# Changing an antibody against a Patescibacteria RNase H domain

The target was an RNase H type-1 domain-containing protein from the Patescibacteria group.

Target sequence: MKKIIIYTDGGSRNNPGIAGAGVFISDEKGNELKKAKKFLGIQTNNWAEYEALIIGLEKAKGLLGSEIGNTEVEVRMDSQLIVRQINGEYRVKEPSLFQQFVKVNNLKVNFPHIQFVHIPRAENKEADRLANEAMDAK

Starting antibody Fv, numbered sequentially along its heavy (H:) and light (L:) chains: VH: EVQLVESGGGLVQPGGSLRLSCAASGFSVSSYPIHWVRQAPGKGLEWVASIRTAGGVTSYADSVKGRFTISADTSKNTAYLQMNSLRAEDTAVYYCARNIGNIFSYSTKYLDYWGQGTLVTVSS VL: DIQMTQSPSSLSASVGDRVTITCRASQSYSNNLAWYQQKPGKAPKLLIYSGDLLQSGVPSRFSGSRSGTDFTLTISSLQPEDFATYYCQQHRFNIITFGQGTKVEIK

In silico complex, binder last:
């Protein structure tokens, strides 16, 4: 079965503050398949993390097309809070995140072989770099 | 209250077939994936198969691929395990269990509710 | 491919003892490990999921922890009802793998 890895990172400066999202999608050997970044305006860290995840899932869906059903998709994030919320282990209590949470859940339905894992920040460098580039261009 | 009740176990000869049922109550099998886990006498737990009815996703352990088929009938709120070409090593208590993560959090695979089990004996 | 090593295979302990059981997961940064208790003739019962989260209704003397690739189930003060077999479980995508089990017996 084919495997891809989606790295996402979102952040804001001053929380809330200037925010950006970064997405790096690779094969299991680390070869780049897709990059994305987006300036998010003024947002919180957690809002930016959720938006980066949404962008990552949307880009992966477009990339995989008809192969989505036969592809293992591993989403790597350096926010344990978001990973546990998406995995149903923590409640989402902040109302400003509710619509993003629902959108992630709707997107997940497209991926029959998906998992979400927490990774150390040092292992999320490409997504972090892309998020910072998005913030710096504004 | 969440309950799962297995049925359909019994004695069967090698090469035979058997269908197990897992009747669920207190939740919908359309909302929560169902797993089959077996335990041979005096042995540990072995995961067998799973089904997520939303999206039609099934998965099998290598030991049963091509011989066992998991399915569900949402109108009866029941999952099934069709076991064909049975072997002596398939002798076990078969449990059905509910996935803690529903269709919105199914990416986690922990089994929070289990049935009582049904014994399958494959012997000549 | 999921690989797990659960240890020990059995242990003897007295009521009141602190008991630890270890399971080595195949991925160093994944918290996708659970612990189950099974008493003779009964179905398994989920105790701990996601490495360290306590299932509803499970006594607080049970805890899960992680150090690197090693996950540990701890029973802080063993009770008579805790004599059972314990299994760790990891998942990878849709595939579930159980450890070999640890039998906790009366000393």
């Amino acid at each position: 079965m084919k495997k891809i890895i989606i790295y996402t990172d979102g952040g804001s400066r001053n929380n809330p503050g200037i925010a950006g999202a970064g997405v790096f999608i690779s094969d299991e050997k680390g070869n780049e398949l897709k990059k994305a970044k987006k300036f998010l305006g003024i947002q919180t860290n957690n809002w930016a993390e959720y938006e980066a995840l949404i962008i990552g899932l949307e880009k992966a869906k477009g990339l995989l097309g008809s192969e989505i059903g036969n592809t293992e998709v591993e989403v790597r994030m350096d926010s344990q809070l978001i990973v546990r919320q998406i995995n149903g282990e923590y409640r989402v209590k902040e109302p400003s995140l509710f619509q993003q949470f629902v959108k992630v859940n709707n997107l997940k339905v497209n991926f029959p072989h998906i998992q979400f894992v927490h990774i150390p920040r040092a292992e999320n460098k490409e997504a972090d770099r892309l998020a910072n580039e998005a913030m710096d261009a504004k | 209250e969440v309950q799962l009740v297995e049925s359909g176990g019994g004695l069967v000869q090698p090469g035979g077939s058997l269908r197990l049922s897992c009747a669920a109550s207190g939740f919908s099998v359309s909302s929560y994936p169902i797993h089959w886990v077996r335990q041979a006498p005096g042995k540990g737990l072995e995961w067998v198969a799973s089904i997520r009815t939303a999206g039609g996703v099934t998965s099998y352990a290598d030991s049963v691929k091509g011989r066992f088929t998991i399915s569900a009938d949402t109108s009866k709120n029941t999952a099934y395990l069709q076991m064909n070409s049975l072997r002596a090593e398939d002798t076990a208590v078969y449990y059905c269990a509910r996935n803690i993560g529903n269709i919105f959090s199914y990416s986690t695979k922990y089994l929070d509710y289990w049935g009582q089990g049904t014994l399958v004996t494959v012997s000549s | 491919d999921i690989q797990m090593t659960q240890s020990p295979s059995s242990l003897s302990a007295s009521v009141g003892d602190r008991v630890t059981i270890t399971c080595r997961a195949s991925q160093s940064y994944s918290n996708n490990l659970a612990w189950y208790q099974q008493k003779p003739g009964k179905a398994p019962k989920l105790l701990i999921y996601s490495g360290d989260l306590l299932q509803s209704g499970v006594p607080s003397r049970f805890s899960g922890s992680r150090s690197g690739t090693d996950f540990t189930l701890t029973i802080s003060s063993l009770q008579p009802e805790d004599f059972a077999t314990y299994y760790c479980q990891q998942h990878r995508f849709n595939i579930i793998t159980f450890g070999q089990g640890t039998k906790v017996e009366i000393k």

All structures and binding effects here were computed, not measured.

## Round 1

With H:p.Thr108Asp and L:p.Tyr29Asp, the antibody was predicted to bind far worse. H:Thr108 in CDR-H3 had rested against target Asn87, and L:Tyr29 in CDR-L1 against target Ile119. Charges may have suited these packing sites poorly, but the variant had no reliable pose to examine.

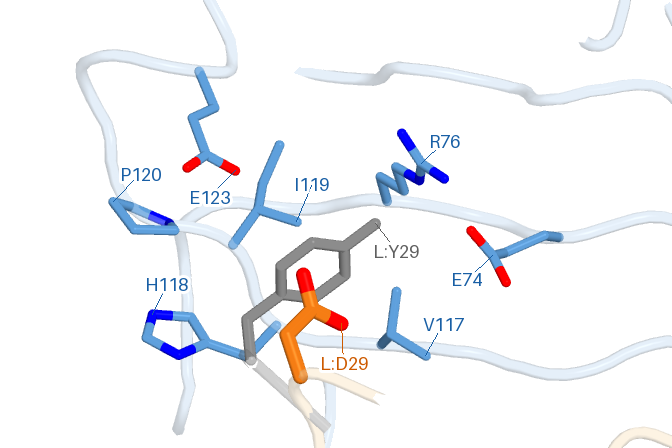
L:p.Tyr29Asp near target Ile119, with the old side chain gray, the new one orange and target residues blue. Dashes in these pictures mark polar contacts in a single prediction; the text goes by what most predictions agree on, which may be fewer bonds.

## Round 2

The variant carrying H:p.Tyr110Phe and L:p.Ser50Asn had far weaker predicted binding than the starting design. H:Tyr110 had only grazed target Glu89, whereas L:Ser50 in CDR-L2 had hydrogen-bonded to it and made a backbone hydrogen bond with target Arg84. Asparagine may have crowded that arrangement, though no dependable pose emerged and either change could have been responsible.

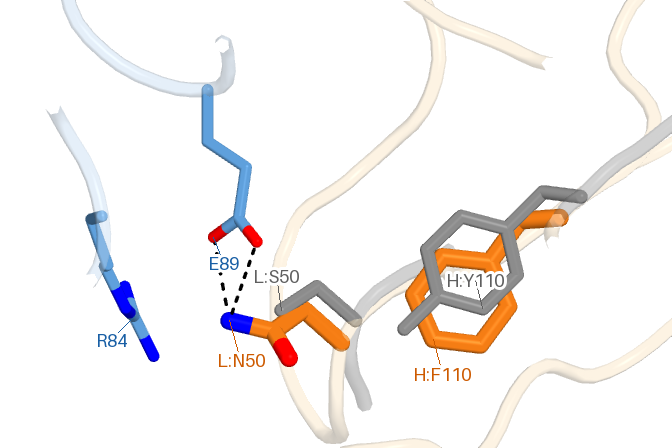
L:p.Ser50Asn and H:p.Tyr110Phe beside target Arg84 and Glu89.

## Round 3

For H:p.Arg52Val with H:p.Tyr106Trp, modelled binding was weaker than at the start. H:Tyr106 had packed against target Ile114 and hydrogen-bonded to the backbone of target Lys108 and Phe111. Tryptophan, perhaps too bulky for that spot, lay against target Pro112 instead. H:Val52 lost the arginine's faint touch on that proline. Nearby, H:Ser105 gained contact with target Asn87, while H:Ser107 left target Phe116.

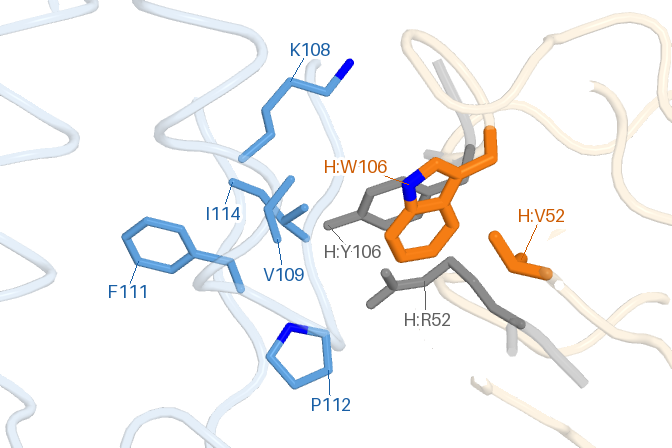
H:p.Tyr106Trp and H:p.Arg52Val near target Lys108, Phe111, Pro112 and Ile114.

## Round 4

Introducing H:p.Thr108Tyr and L:p.Phe93Asp weakened predicted binding greatly. L:Phe93 in CDR-L3 had spread across target Glu72 to Glu74 and His113 to Gln115, mostly strand residues. Aspartate removed the ring and would have brought negative charge near the glutamates, while H:Tyr108 may have been too large beside target Asn87. Without a trustworthy pose, both explanations remained guesses.

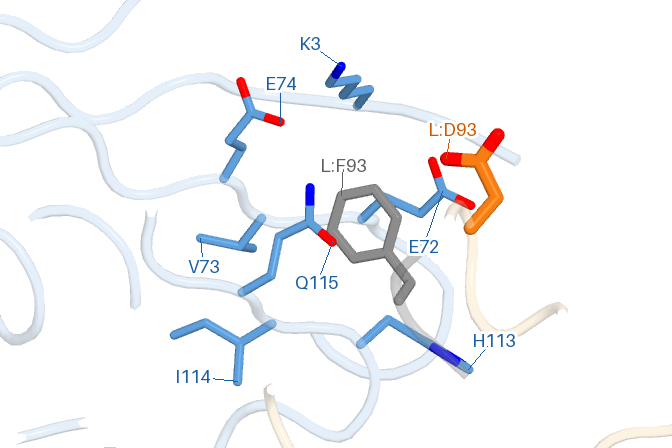
L:p.Phe93Asp laid onto the earlier design's pose, near target Glu72, Glu74, Ile114 and Gln115.

## Round 5

With L:p.Asp52Ser and L:p.Leu53Met, the modelled complex weakened. Serine gave up the salt bridge from L:Asp52 to target Arg84. Leucine had packed against target Arg84 and Glu89, but methionine only brushed them and target Tyr90. L:Ser50 also lost its backbone hydrogen bond, suggesting that CDR-L2's hold on the arginine had loosened as a whole.

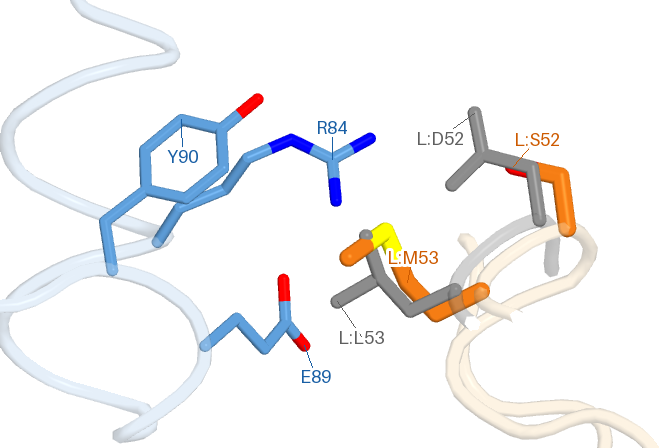
L:p.Leu53Met and L:p.Asp52Ser beside target Arg84, Glu89 and Tyr90.

## Round 6

The model suggested that L:p.Arg92Leu left affinity about where it was. The arginine had sat near the like charge of target Lys3, while leucine merely skimmed target Gln115. Any relief from repulsion apparently brought no net gain, and the starting design remained the best design so far.

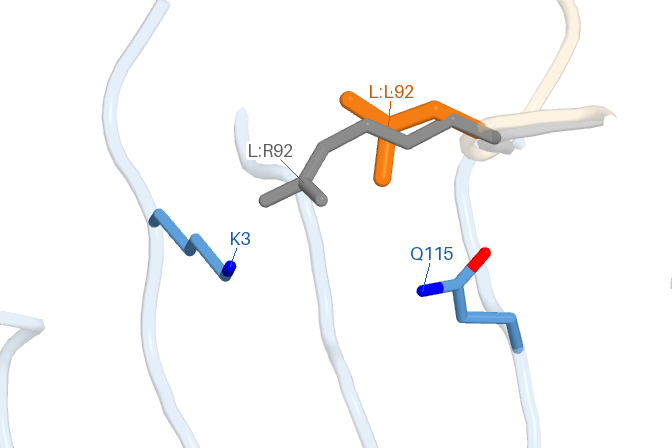
L:p.Arg92Leu near target Lys3 and Gln115.

## Round 7

With H:p.Tyr106Phe, the antibody was predicted to bind better. Removing the hydroxyl cost the hydrogen bonds to the target backbone, but the ring stayed against target Ile114 and now packed against target Lys108. The site seemed to favor a plain hydrophobic ring, perhaps because burying a hydroxyl cost more than its bonds repaid. This change was carried forward.

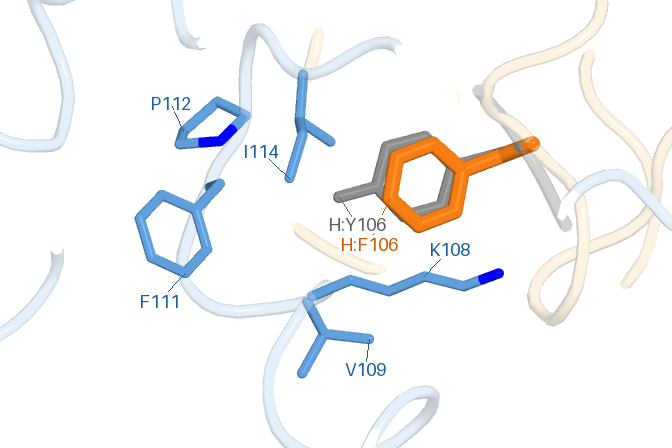
H:p.Tyr106Phe among target Lys108, Val109, Phe111 and Ile114.

## Round 8

The variant with H:p.Pro33Ala and H:p.Ser105Ala had stronger predicted binding than the best design so far. Neither residue at H:33, in CDR-H1, kept steady contact with the target. H:Ser105 had packed against target Asn87, and alanine lightly touched target Ile86, Asn87, Gly88 and Lys108. These contacts did not explain the gain or show which change supplied it. Both were kept.

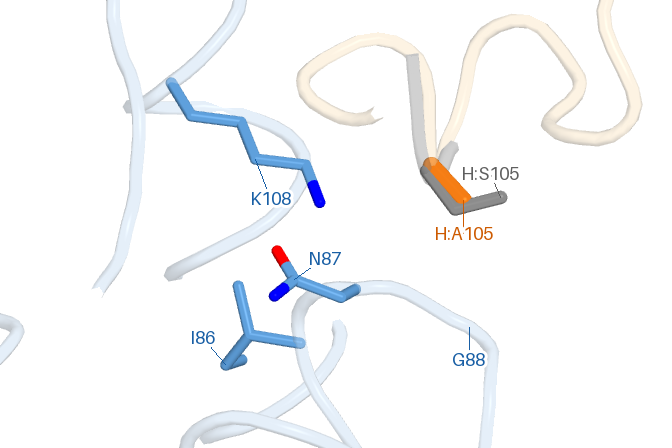
H:p.Ser105Ala near target Ile86, Asn87, Gly88 and Lys108.

## Round 9

For H:p.Thr108Val with L:p.Arg92Tyr, modelled binding surpassed the best design so far. Valine, shaped like threonine but nonpolar, preserved the packing against target Asn87. L:Arg92 had by now formed a salt bridge with target Glu72 while still sitting near target Lys3. Tyrosine traded both the attraction and the repulsion for a hydrogen bond to the lysine. Either change could have helped, and both were carried forward.

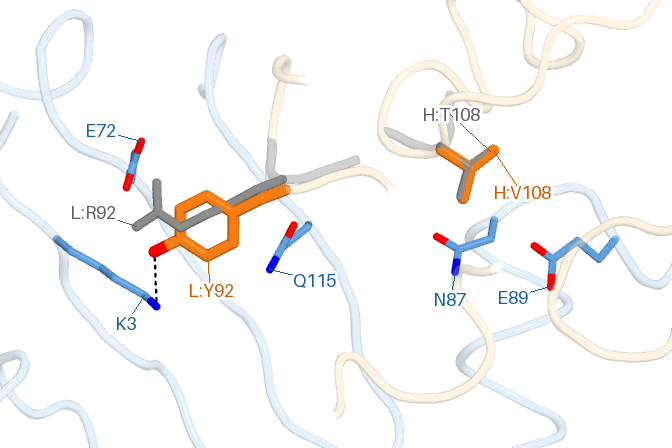
L:p.Arg92Tyr and H:p.Thr108Val near target Lys3, Glu72 and Asn87.

## Round 10

Introducing H:p.Phe104Gly and L:p.Phe93Leu reduced predicted binding sharply. Glycine kept the backbone hydrogen bond with target Lys108 but lost the packing against target Asn105. Leucine held on to target Glu72, Ile114 and Gln115, yet no longer packed against target Lys3, Val73, Glu74 or His113. H:Ser107 also slipped off target Ile114. Shrinking both side chains probably sacrificed too much buried surface.

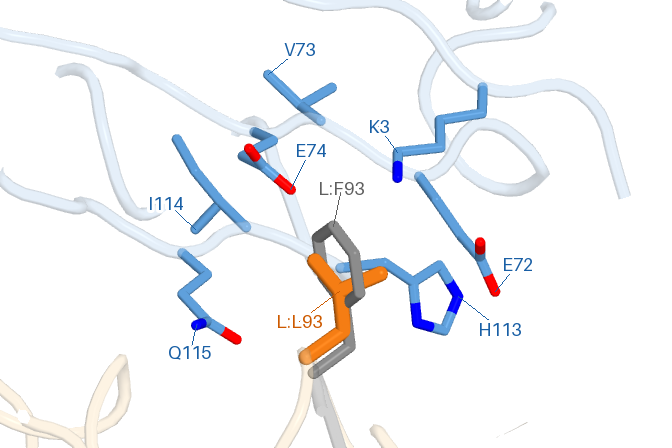
L:p.Phe93Leu beside target Lys3, Glu72 to Glu74 and His113 to Gln115.

## Round 11

With H:p.Phe104Trp, the complex was predicted to hold about as well as before. Tryptophan reproduced phenylalanine's packing against target Asn105 and its backbone hydrogen bond with target Lys108. This helical surface seemed to tolerate a larger ring without rewarding it, and phenylalanine stayed.

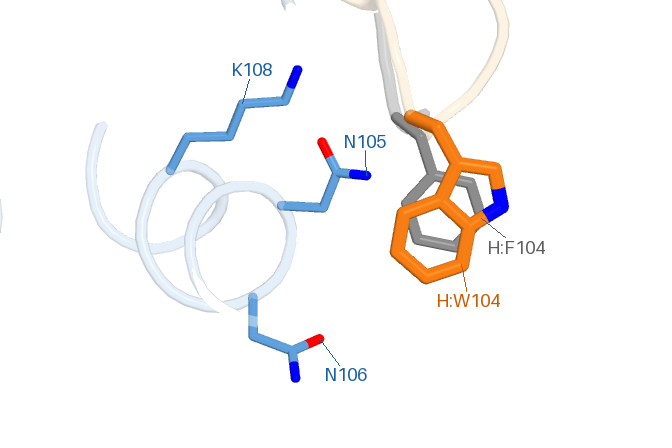
H:p.Phe104Trp near target Asn105, Asn106 and Lys108.

## Round 12

The model suggested that H:p.Arg52Ile and H:p.Phe106Val lowered affinity. H:Phe106 had been nestled against target Lys108, Val109 and Ile114, but valine made no lasting contact, probably because it was too short. Isoleucine also lost the arginine's light touch on target Pro112. As in round 3, the effects at H:52 and H:106 could not be separated.

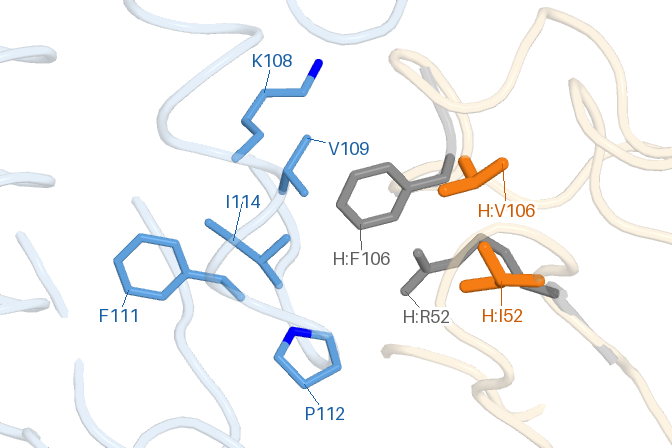
H:p.Phe106Val and H:p.Arg52Ile near target Lys108, Val109, Pro112 and Ile114.

## Round 13

With the reversions H:p.Ala105Ser and H:p.Phe106Tyr, the antibody was predicted to bind worse. Serine brushed much the same target residues as alanine, apart from Ile86. Tyrosine lost the ring's packing without recovering its original hydrogen bonds, and H:Ser107 left target Ile114. This fitted the preference for phenylalanine in round 7, although serine may have contributed.

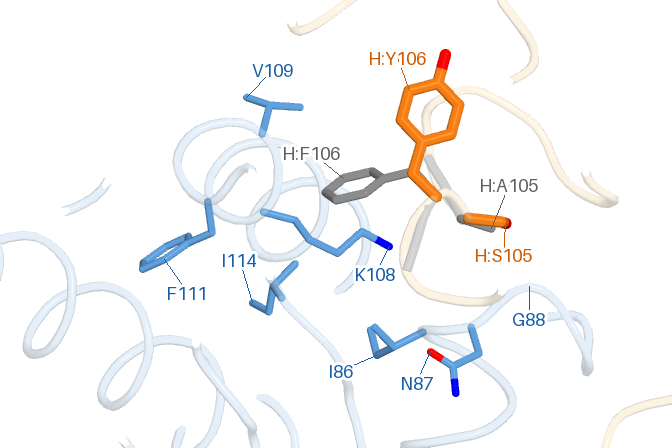
H:p.Phe106Tyr and H:p.Ala105Ser near target Asn87, Lys108, Val109 and Ile114.

## Round 14

The variant with H:p.Ile103Leu and H:p.Phe104Leu was predicted to bind about as strongly as the best design so far. H:Leu103 lost a marginal contact with target Val109. H:Leu104 kept both the packing against target Asn105 and the backbone hydrogen bond with target Lys108, suggesting that an aromatic ring was optional there. Neither change was kept.

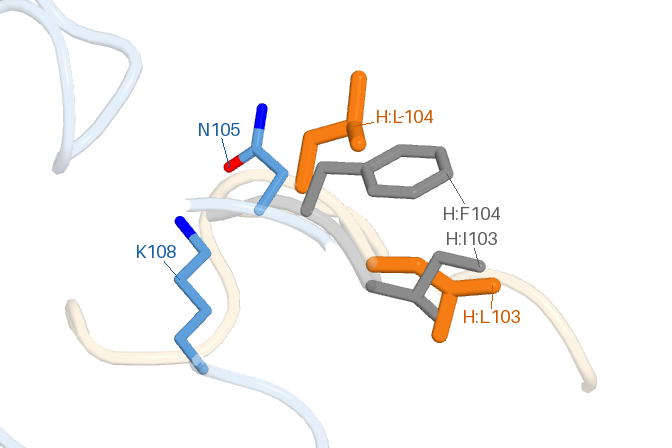
H:p.Phe104Leu and H:p.Ile103Leu near target Asn105 and Lys108.

## The final design

The best design overall came from round 9 and carried H:p.Pro33Ala, H:p.Ser105Ala, H:p.Tyr106Phe, H:p.Thr108Val and L:p.Arg92Tyr. Its predicted binding was far better than at the start, and its interface was modelled with confidence.

Final sequence: VH: EVQLVESGGGLVQPGGSLRLSCAASGFSVSSYAIHWVRQAPGKGLEWVASIRTAGGVTSYADSVKGRFTISADTSKNTAYLQMNSLRAEDTAVYYCARNIGNIFAFSVKYLDYWGQGTLVTVSS VL: DIQMTQSPSSLSASVGDRVTITCRASQSYSNNLAWYQQKPGKAPKLLIYSGDLLQSGVPSRFSGSRSGTDFTLTISSLQPEDFATYYCQQHYFNIITFGQGTKVEIK

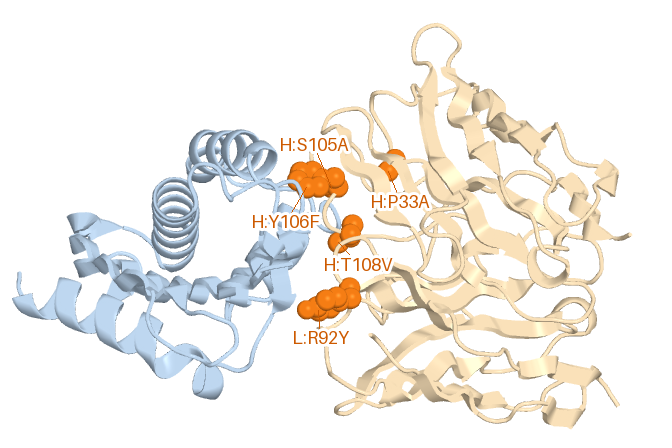
The whole final complex, with the target pale blue, the antibody pale orange and the changed side chains as orange spheres.

## What this target wanted

In CDR-H3, the predictions favored phenylalanine at H:106, against target Lys108, Val109 and Ile114, the only gain traced to a single change. H:104 accepted leucine, phenylalanine or tryptophan against target Asn105. Around target Asn87, the best design had small nonpolar residues at H:105 and H:108, with H:Ser107 supplying a hydrogen bond.

On the light chain, the predictions favored the broad ring of L:Phe93 across the target's strands, with neutral, hydrogen-bonding L:Tyr92 facing target Lys3. They also favored keeping L:Ser50, acidic L:Asp52 and hydrophobic L:Leu53 around target Arg84 and Glu89.

The changes to avoid, mostly inferred from pairs, were aspartate at packing sites, smaller residues at L:93, glycine at H:104, tyrosine at H:108, departures from phenylalanine at H:106 and disruption of the salt bridge to target Arg84.